Side-chain variants of a nanobody against an ABM domain-containing protein

The binder covers a mostly helical surface of an ABM domain-containing protein from Alphaproteobacteria, together with adjoining loops and part of a strand. This surface mixes small alanines, larger nonpolar groups and charged side chains. The binder is a 124-residue nanobody (VHH), whose three variable loops are termed CDR1, CDR2 and CDR3. All structures and effects on binding described here are computed, and none is measured in the laboratory.

Target sequence: MSLSVFATIHPKPDCFDEARDAILGILDDTRAEAGCQHFTLHRNADSGTLHLTEIWDDQAAFDAHHAQAYTRAVFERYEHLLAAPVKLTFMHPLA

Starting binder sequence: EVQVVESGGGLVQPGGSLRLSCAASGFSFSDGKQPMAWYRQAPGNQHERVAIILAFILTEYRDSVKGRFTISRDNAKNTGYLQMNSLKSEDTAVYYCATIEADEGVKGEVNYYWGQGTQVTVSS

The predicted pose of the binder on its target:
Amino acid sequence: MSLSVFATIHPKPDCFDEARDAILGILDDTRAEAGCQHFTLHRNADSGTLHLTEIWDDQAAFDAHHAQAYTRAVFERYEHLLAAPVKLTFMHPLA
Amino acid sequence: EVQVVESGGGLVQPGGSLRLSCAASGFSFSDGKQPMAWYRQAPGNQHERVAIILAFILTEYRDSVKGRFTISRDNAKNTGYLQMNSLKSEDTAVYYCATIEADEGVKGEVNYYWGQGTQVTVSS
Repeated sequence: MSLSVFATIHPKPDCFDEARDAILGILDDTRAEAGCQHFTLHRNADSGTLHLTEIWDDQAAFDAHHAQAYTRAVFERYEHLLAAPVKLTFMHPLA
Repeated sequence: EVQVVESGGGLVQPGGSLRLSCAASGFSFSDGKQPMAWYRQAPGNQHERVAIILAFILTEYRDSVKGRFTISRDNAKNTGYLQMNSLKSEDTAVYYCATIEADEGVKGEVNYYWGQGTQVTVSS
């Protein structure tokens, strides 16, 4: 039923702050989406990667998030900021 | 009004290839970045998402088609594509294109725009 997502974001070495701030800039809008149960940005403790933990009501809620103008604007900025494409791991909660 | 029309289906033998097209009109590929997805439905089964292209080039595939199918789009033509290679009999289904547009009035809500579907039959 619910969809959990773990995202890995690989900024270029000198683009960490801008990549981080792009996501921070959409936290309030994302968390206000009716289908968003959880959306939290983390930095990796030991590397230059960022991570999102997300919980959505279902696949449709996740897809709707990616249709939002603010989400698409983040990915437009990311074209120039990332060393590798964003990686998504889709999961279902066991507990 | 937004409309999508699928084409490119047909009868092929196992191992064959097809390229499906999704022509969109009346919108809003205008910034070229709205999600577009392919779904399929075989008789007696539910719709299943085969592939999606999210904002930009972020793509996700159903595990059973990874490495064989490729989703893409040409924003200048308002057209999406599904390249299907190494087709198997279990790929037989009606394939539907959907585009997803954010609702103006309700944050997080969307409108789906579906086509009529195009039949793909993989049979020896």

Residues are numbered sequentially along each chain, not by an antibody convention. Each candidate is made from, and compared with, the best design so far, called the reference.

1. The Pro35His variant is predicted to bind the target worse than the starting design. Pro35, in the binder's CDR1, rests against target His66 and Ala67. With histidine there is no reliable placement, so new contacts cannot be assigned, although a larger, polar ring may fit this site poorly. The starting design remains the reference.

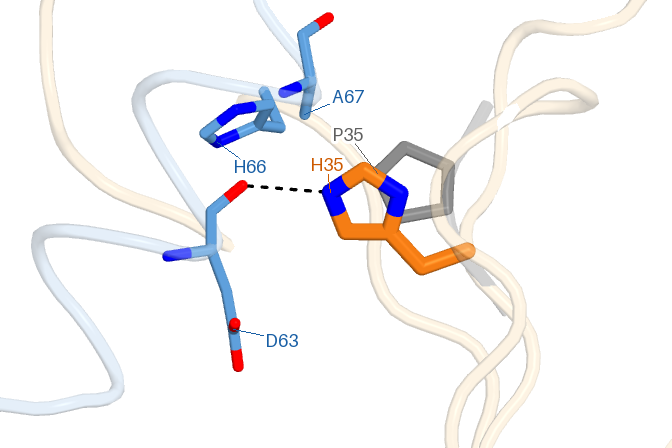
Pro35His, with the old side chain in gray, the new one in orange and target Asp63, His66 and Ala67 in blue. Each close-up shows one of several predicted models, with close polar atoms joined by dashes; the text counts only contacts that most of the models share.

2. Pro35Leu raises the predicted affinity of this binder. Leucine meets the same target residues as proline, His66 and Ala67, and its longer nonpolar side chain plausibly fills the space better. Nearby, target Arg72 exchanges a salt bridge with binder Asp31 for a hydrogen bond to the backbone of binder Gly32. Packing is lost between binder Ile100 and target Ala67, and between binder Lys107 and target Asp29. Leu35 is carried forward.

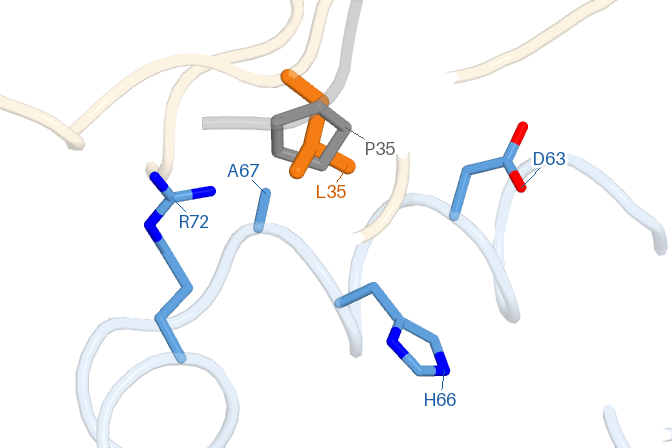
Pro35Leu beside target Asp63, His66, Ala67 and Arg72.

3. If Lys107Asp is made, modelled binding goes down. The CDR3 lysine forms a salt bridge with target Asp29, whereas the aspartate lies against target Ala34. Reversing the charge near an acidic residue is a possible cause, but the interface also shifts: binder Ile57 reaches target Tyr78, while binder Ile52 and Ala102 leave target Asp63 and Gln68, respectively. Lys107 is retained.

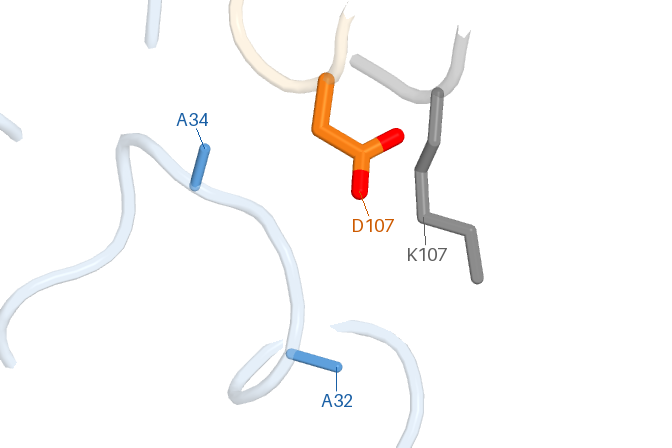
Lys107Asp near target Ala32 and Ala34, with the old binder laid onto the new pose.

4. Leu35Asn renders the binder far less attracted to the target in the prediction. Leucine's packing against target His66 and Ala67 gives way to hydrogen bonds with the target's His66 backbone and Arg72. An amide must shed water to enter an interface, and these bonds apparently do not repay that cost and the lost nonpolar contact. The reference keeps Leu35.

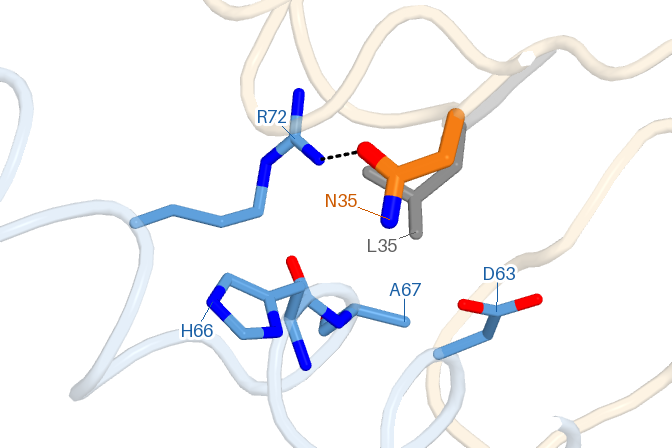
Leu35Asn with target Asp63, His66, Ala67 and Arg72.

5. Once Ala102Thr is made, the computed interaction is severely weakened. Ala102 in the binder's CDR3 sits against target Gln68, and threonine touches both that residue and target Ala67. The contacts alone do not explain the loss, though a branched, partly polar side chain may be hard to accommodate so close to the target. Ala102 stays.

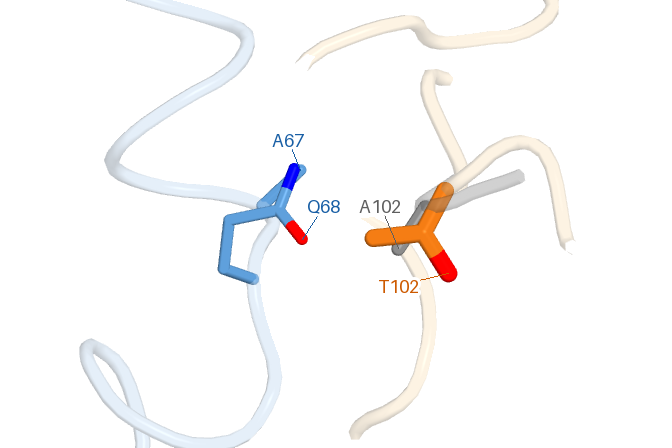
Ala102Thr next to target Ala67 and Gln68.

6. For Leu35Ala, the predicted result is a large loss of binding relative to the reference. Only a methyl group remains where leucine covers target His66 and Ala67, and no dependable bound arrangement emerges. This suggests that the position needs bulk as well as nonpolar character. The change is dropped.

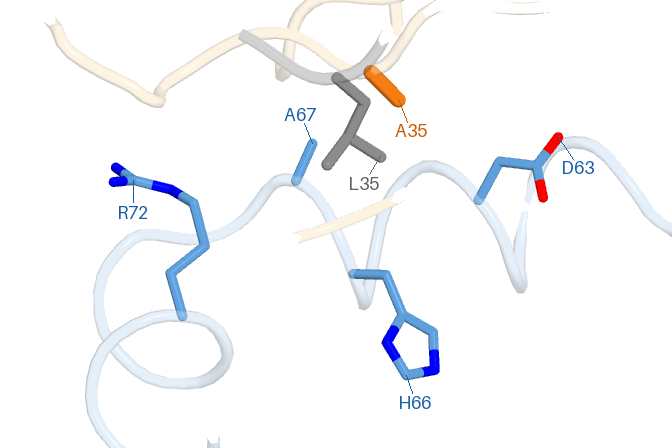
Leu35Ala alongside target Asp63, His66, Ala67 and Arg72.

7. The Ala55Gly variant is expected to bind about as well as the reference. The methyl group of this CDR2 alanine lies against target Phe75, which glycine only grazes. Elsewhere, binder Lys107 regains its packing against target Asp29. The methyl contact seems either minor or readily offset, and the reference is unchanged.

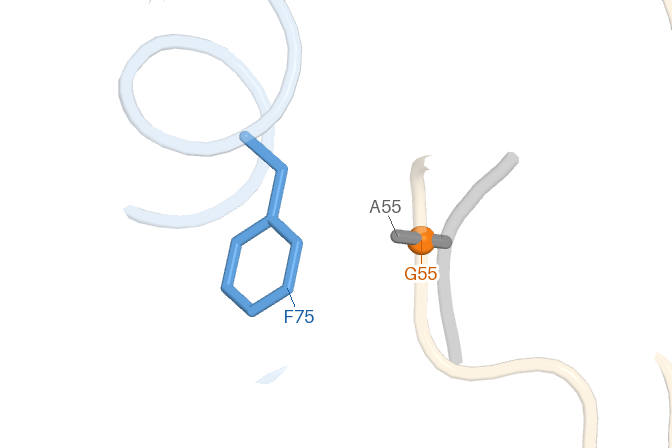
Ala55Gly beside target Phe75.

8. Leu35Ile lowers the predicted affinity. Isoleucine matches leucine in size and also contacts target His66 and Ala67, so the identity of the partners does not explain the difference. Its branch lies closer to the backbone, which may suit the site or the conformation of CDR1 less well. Leu35 is kept.

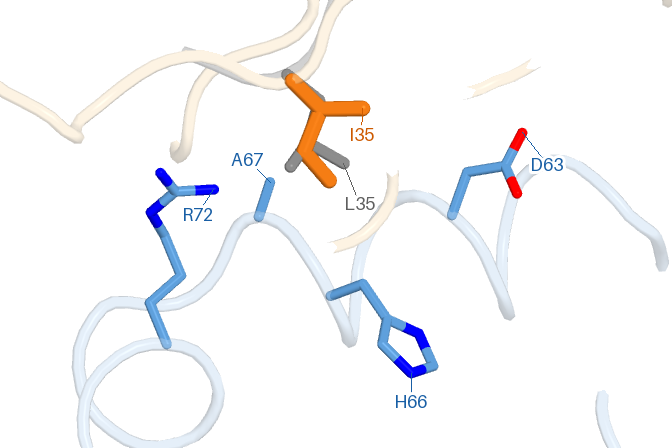
Leu35Ile with target Asp63, His66, Ala67 and Arg72.

9. With Leu35Met, computed binding falls. Methionine keeps the contacts with target His66 and Ala67 and extends to target Asp63, which binder Ile52 no longer touches. Binder Leu54 gains a backbone hydrogen bond to target Arg72, and binder Ala102 meets target Ala67. These additions bring no net benefit, perhaps because the flexible methionine is more costly to hold in place than leucine. The change is not adopted.

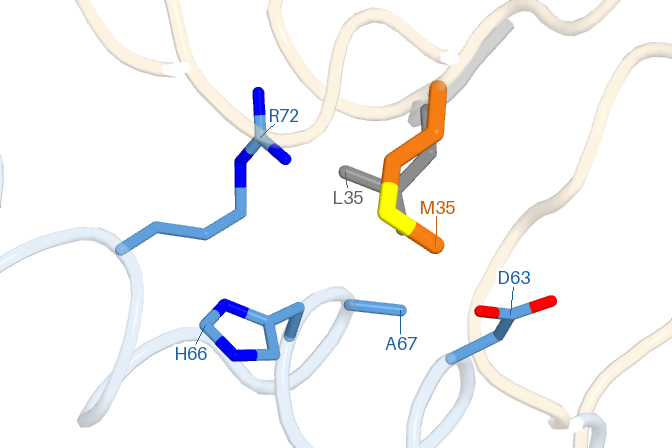
Leu35Met near target Asp63, His66, Ala67 and Arg72.

10. Val110Ala makes the binder hold the target more tightly in the prediction. Both side chains at this CDR3 position rest on target Ala64. The gains appear elsewhere, as binder Lys33 settles against target Arg72 and binder Ile57 against target Phe75 and Tyr78. A smaller residue facing the helix may allow the other loops to seat better. Ala110 joins Leu35 in the reference.

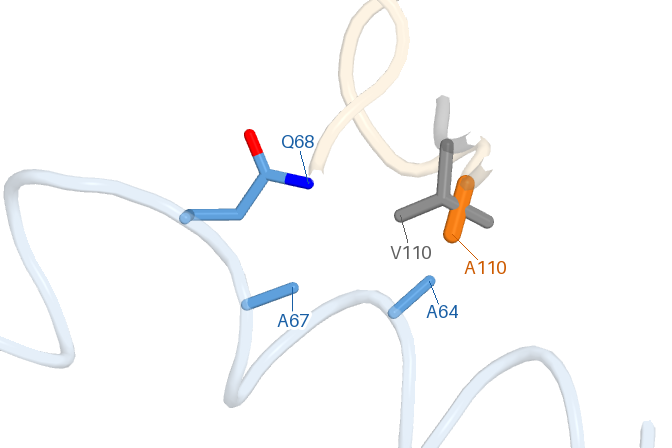
Val110Ala with target Ala64, Ala67 and Gln68.

11. Once Ile57Gly is made, the modelled interaction is undermined. Ile57 in the binder's CDR2 lies against target Phe75, Tyr78 and Glu79, whereas glycine has no persistent partner. Binder Phe56 picks up target Phe75 and Glu76, and binder Glu109 gains a backbone hydrogen bond to target Gln68, but the backbone bond between binder Lys107 and target Ala34 disappears. The rearrangement seems not to replace isoleucine's nonpolar cover of the aromatic patch. Ile57 is retained.

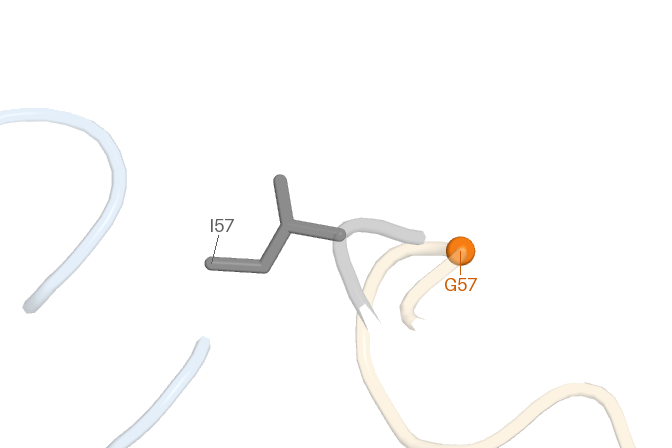
Ile57Gly, with the old binder laid onto the new pose and no target residue close enough to be drawn.

12. For Ile100Asp, the result is a large loss of predicted binding. Ile100 in the binder's CDR3 only brushes target Asp63 and Ala67, yet the aspartate variant cannot be placed with confidence. A likely reason is that a carboxylate would sit near the negative charge of target Asp63, although an effect on the loop's own shape is also possible. The reference keeps Ile100.

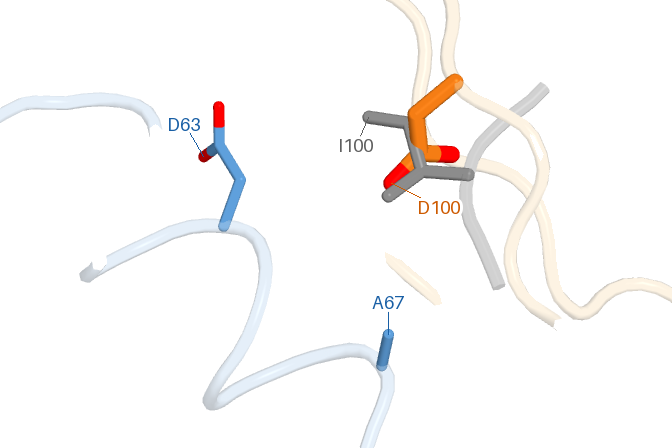
Ile100Asp beside target Asp63 and Ala67.

13. The Leu35Ala variant, now made with Ala110 present, is predicted to bind far worse. In this reference, binder Leu35 spans target Asp63, His66 and Ala67, and shortening it again leaves the bound arrangement uncertain. The apparent need for a larger side chain thus persists after the change in CDR3, and Leu35 stays.

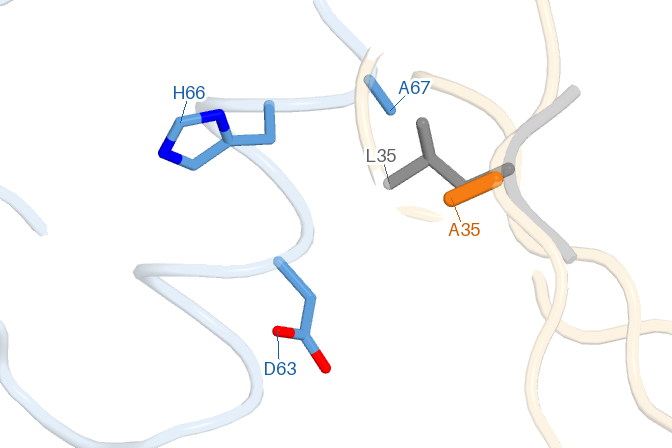
Leu35Ala with target Asp63, His66 and Ala67.

14. Lys33Asp leaves the computed affinity essentially unchanged. The CDR1 lysine lies alongside target Arg72, and aspartate replaces that contact with a salt bridge. Binder Lys107 also gains a hydrogen bond to the backbone of target Asp29 and contact with target Tyr70. The new charge pair may do little more than repay the lost packing and hydration. Lys33 remains in the reference.

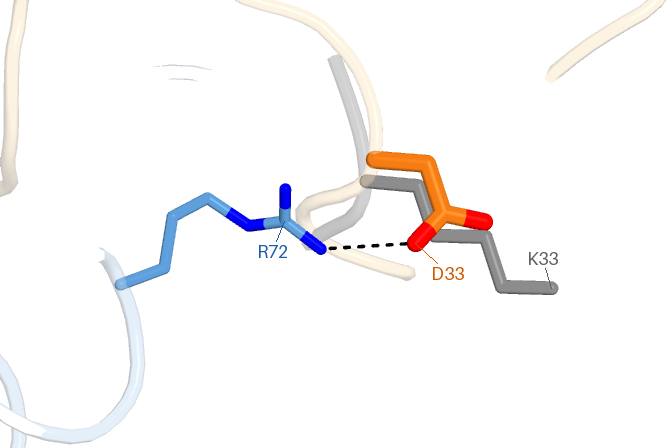
Lys33Asp next to target Arg72.

15. If Gly32Asp is made, predicted binding stays about level. This CDR1 position keeps its backbone hydrogen bond to target Arg72 and adds a salt bridge to it. However, binder Lys33 loses its contact with that arginine, and binder Arg73 brings a like charge close to it. These effects may cancel, and the change is not carried forward.

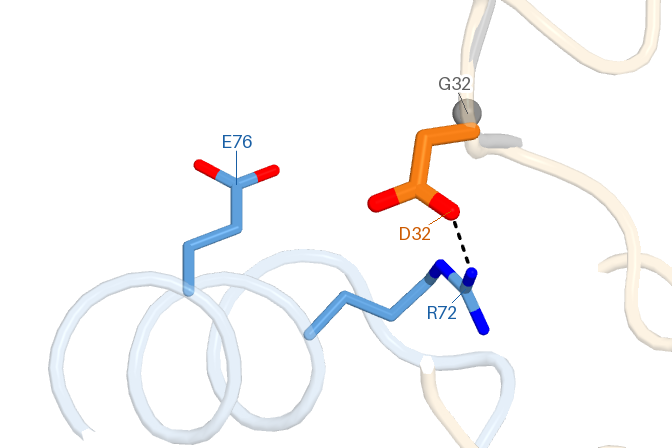
Gly32Asp near target Arg72 and Glu76.

16. Lys107Asn leaves the binder neither clearly tighter nor weaker in the prediction. Lysine forms a salt bridge with target Asp29, lies against target Ala32 and Glu33, and shares a backbone hydrogen bond with target Ala34. Asparagine retains only the contact with target Glu33. The salt bridge therefore seems dispensable, suggesting that the loss with Lys107Asp owes more to the added negative charge. The reference keeps Lys107.

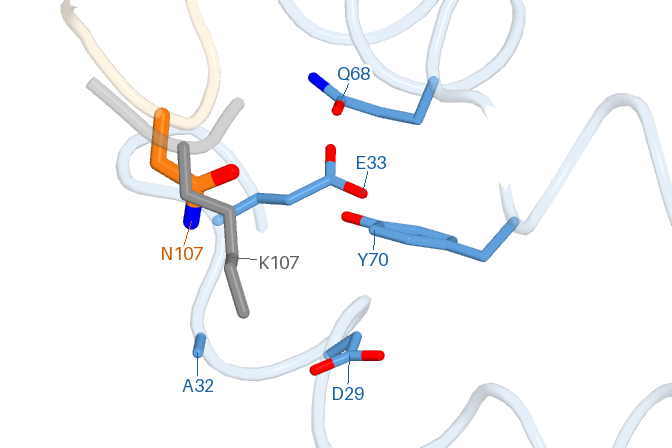
Lys107Asn with target Asp29, Ala32, Glu33, Gln68 and Tyr70.

17. Once Glu109Ile is made, the predicted interaction is strengthened. The CDR3 glutamate makes only glancing contact with target Ala64 and Gln68, and isoleucine merely skims target Ala64, so direct contacts do not explain the gain. Binder Lys107 now rests against target Tyr70. The change may favor a better loop conformation or remove a negative charge from a surface facing several acidic target residues. Ile109 is carried forward.

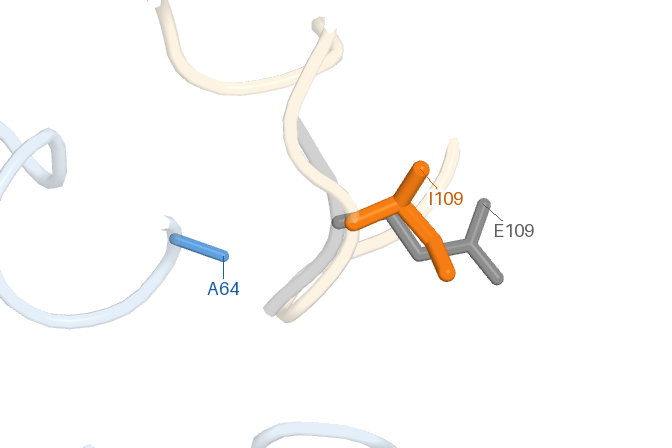
Glu109Ile beside target Ala64.

The best design overall is Pro35Leu/Glu109Ile/Val110Ala. It is predicted to bind far better than the starting design, and its interface is modelled with confidence.

Final binder sequence: EVQVVESGGGLVQPGGSLRLSCAASGFSFSDGKQLMAWYRQAPGNQHERVAIILAFILTEYRDSVKGRFTISRDNAKNTGYLQMNSLKSEDTAVYYCATIEADEGVKGIANYYWGQGTQVTVSS

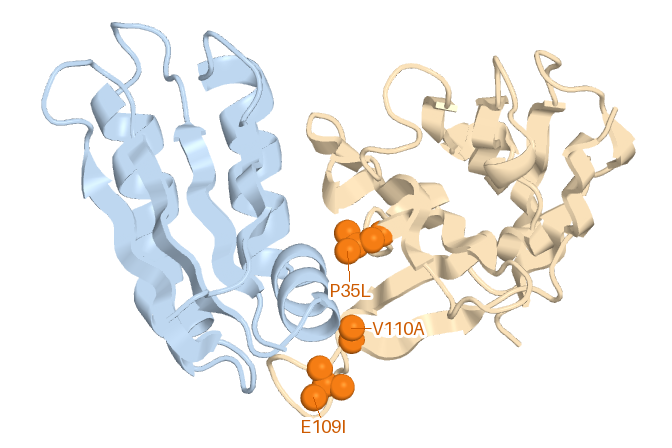
The whole final complex, with the target in pale blue, the binder in pale orange and the side chains changed by Pro35Leu/Glu109Ile/Val110Ala as orange spheres.

Against this target, the predictions favor well-fitted nonpolar side chains on the helical surface. Binder position 35, over target Asp63, His66 and Ala67, does best with leucine among the residues tried. Binder Ile57 is preferred to glycine over target Phe75 and Tyr78. In CDR3, alanine is favored over the branched alternatives tried at positions 102 and 110, and isoleucine over the acidic ones at 100 and 109.

Other contacts in the final model are not tested by any candidate. Binder Leu54 meets target Phe62 and His66, binder Phe56 meets target Glu79, and binder Leu58 and Glu60 together cover target Val86, Leu88 and Phe90. Target Asp63 receives a salt bridge from binder Arg49, in the framework, and a hydrogen bond from binder Tyr112.

Salt bridges to target Arg72 or Asp29 offer little predicted advantage, and binder positions 32, 33, 55 and 107 each tolerate a substitution. The predictions disfavor a small or polar residue at binder position 35, removal of the side chain at 57, threonine at 102, and aspartate at 100 or 107. Overall, they favor a match in size, shape and polarity over the simple addition of contacts.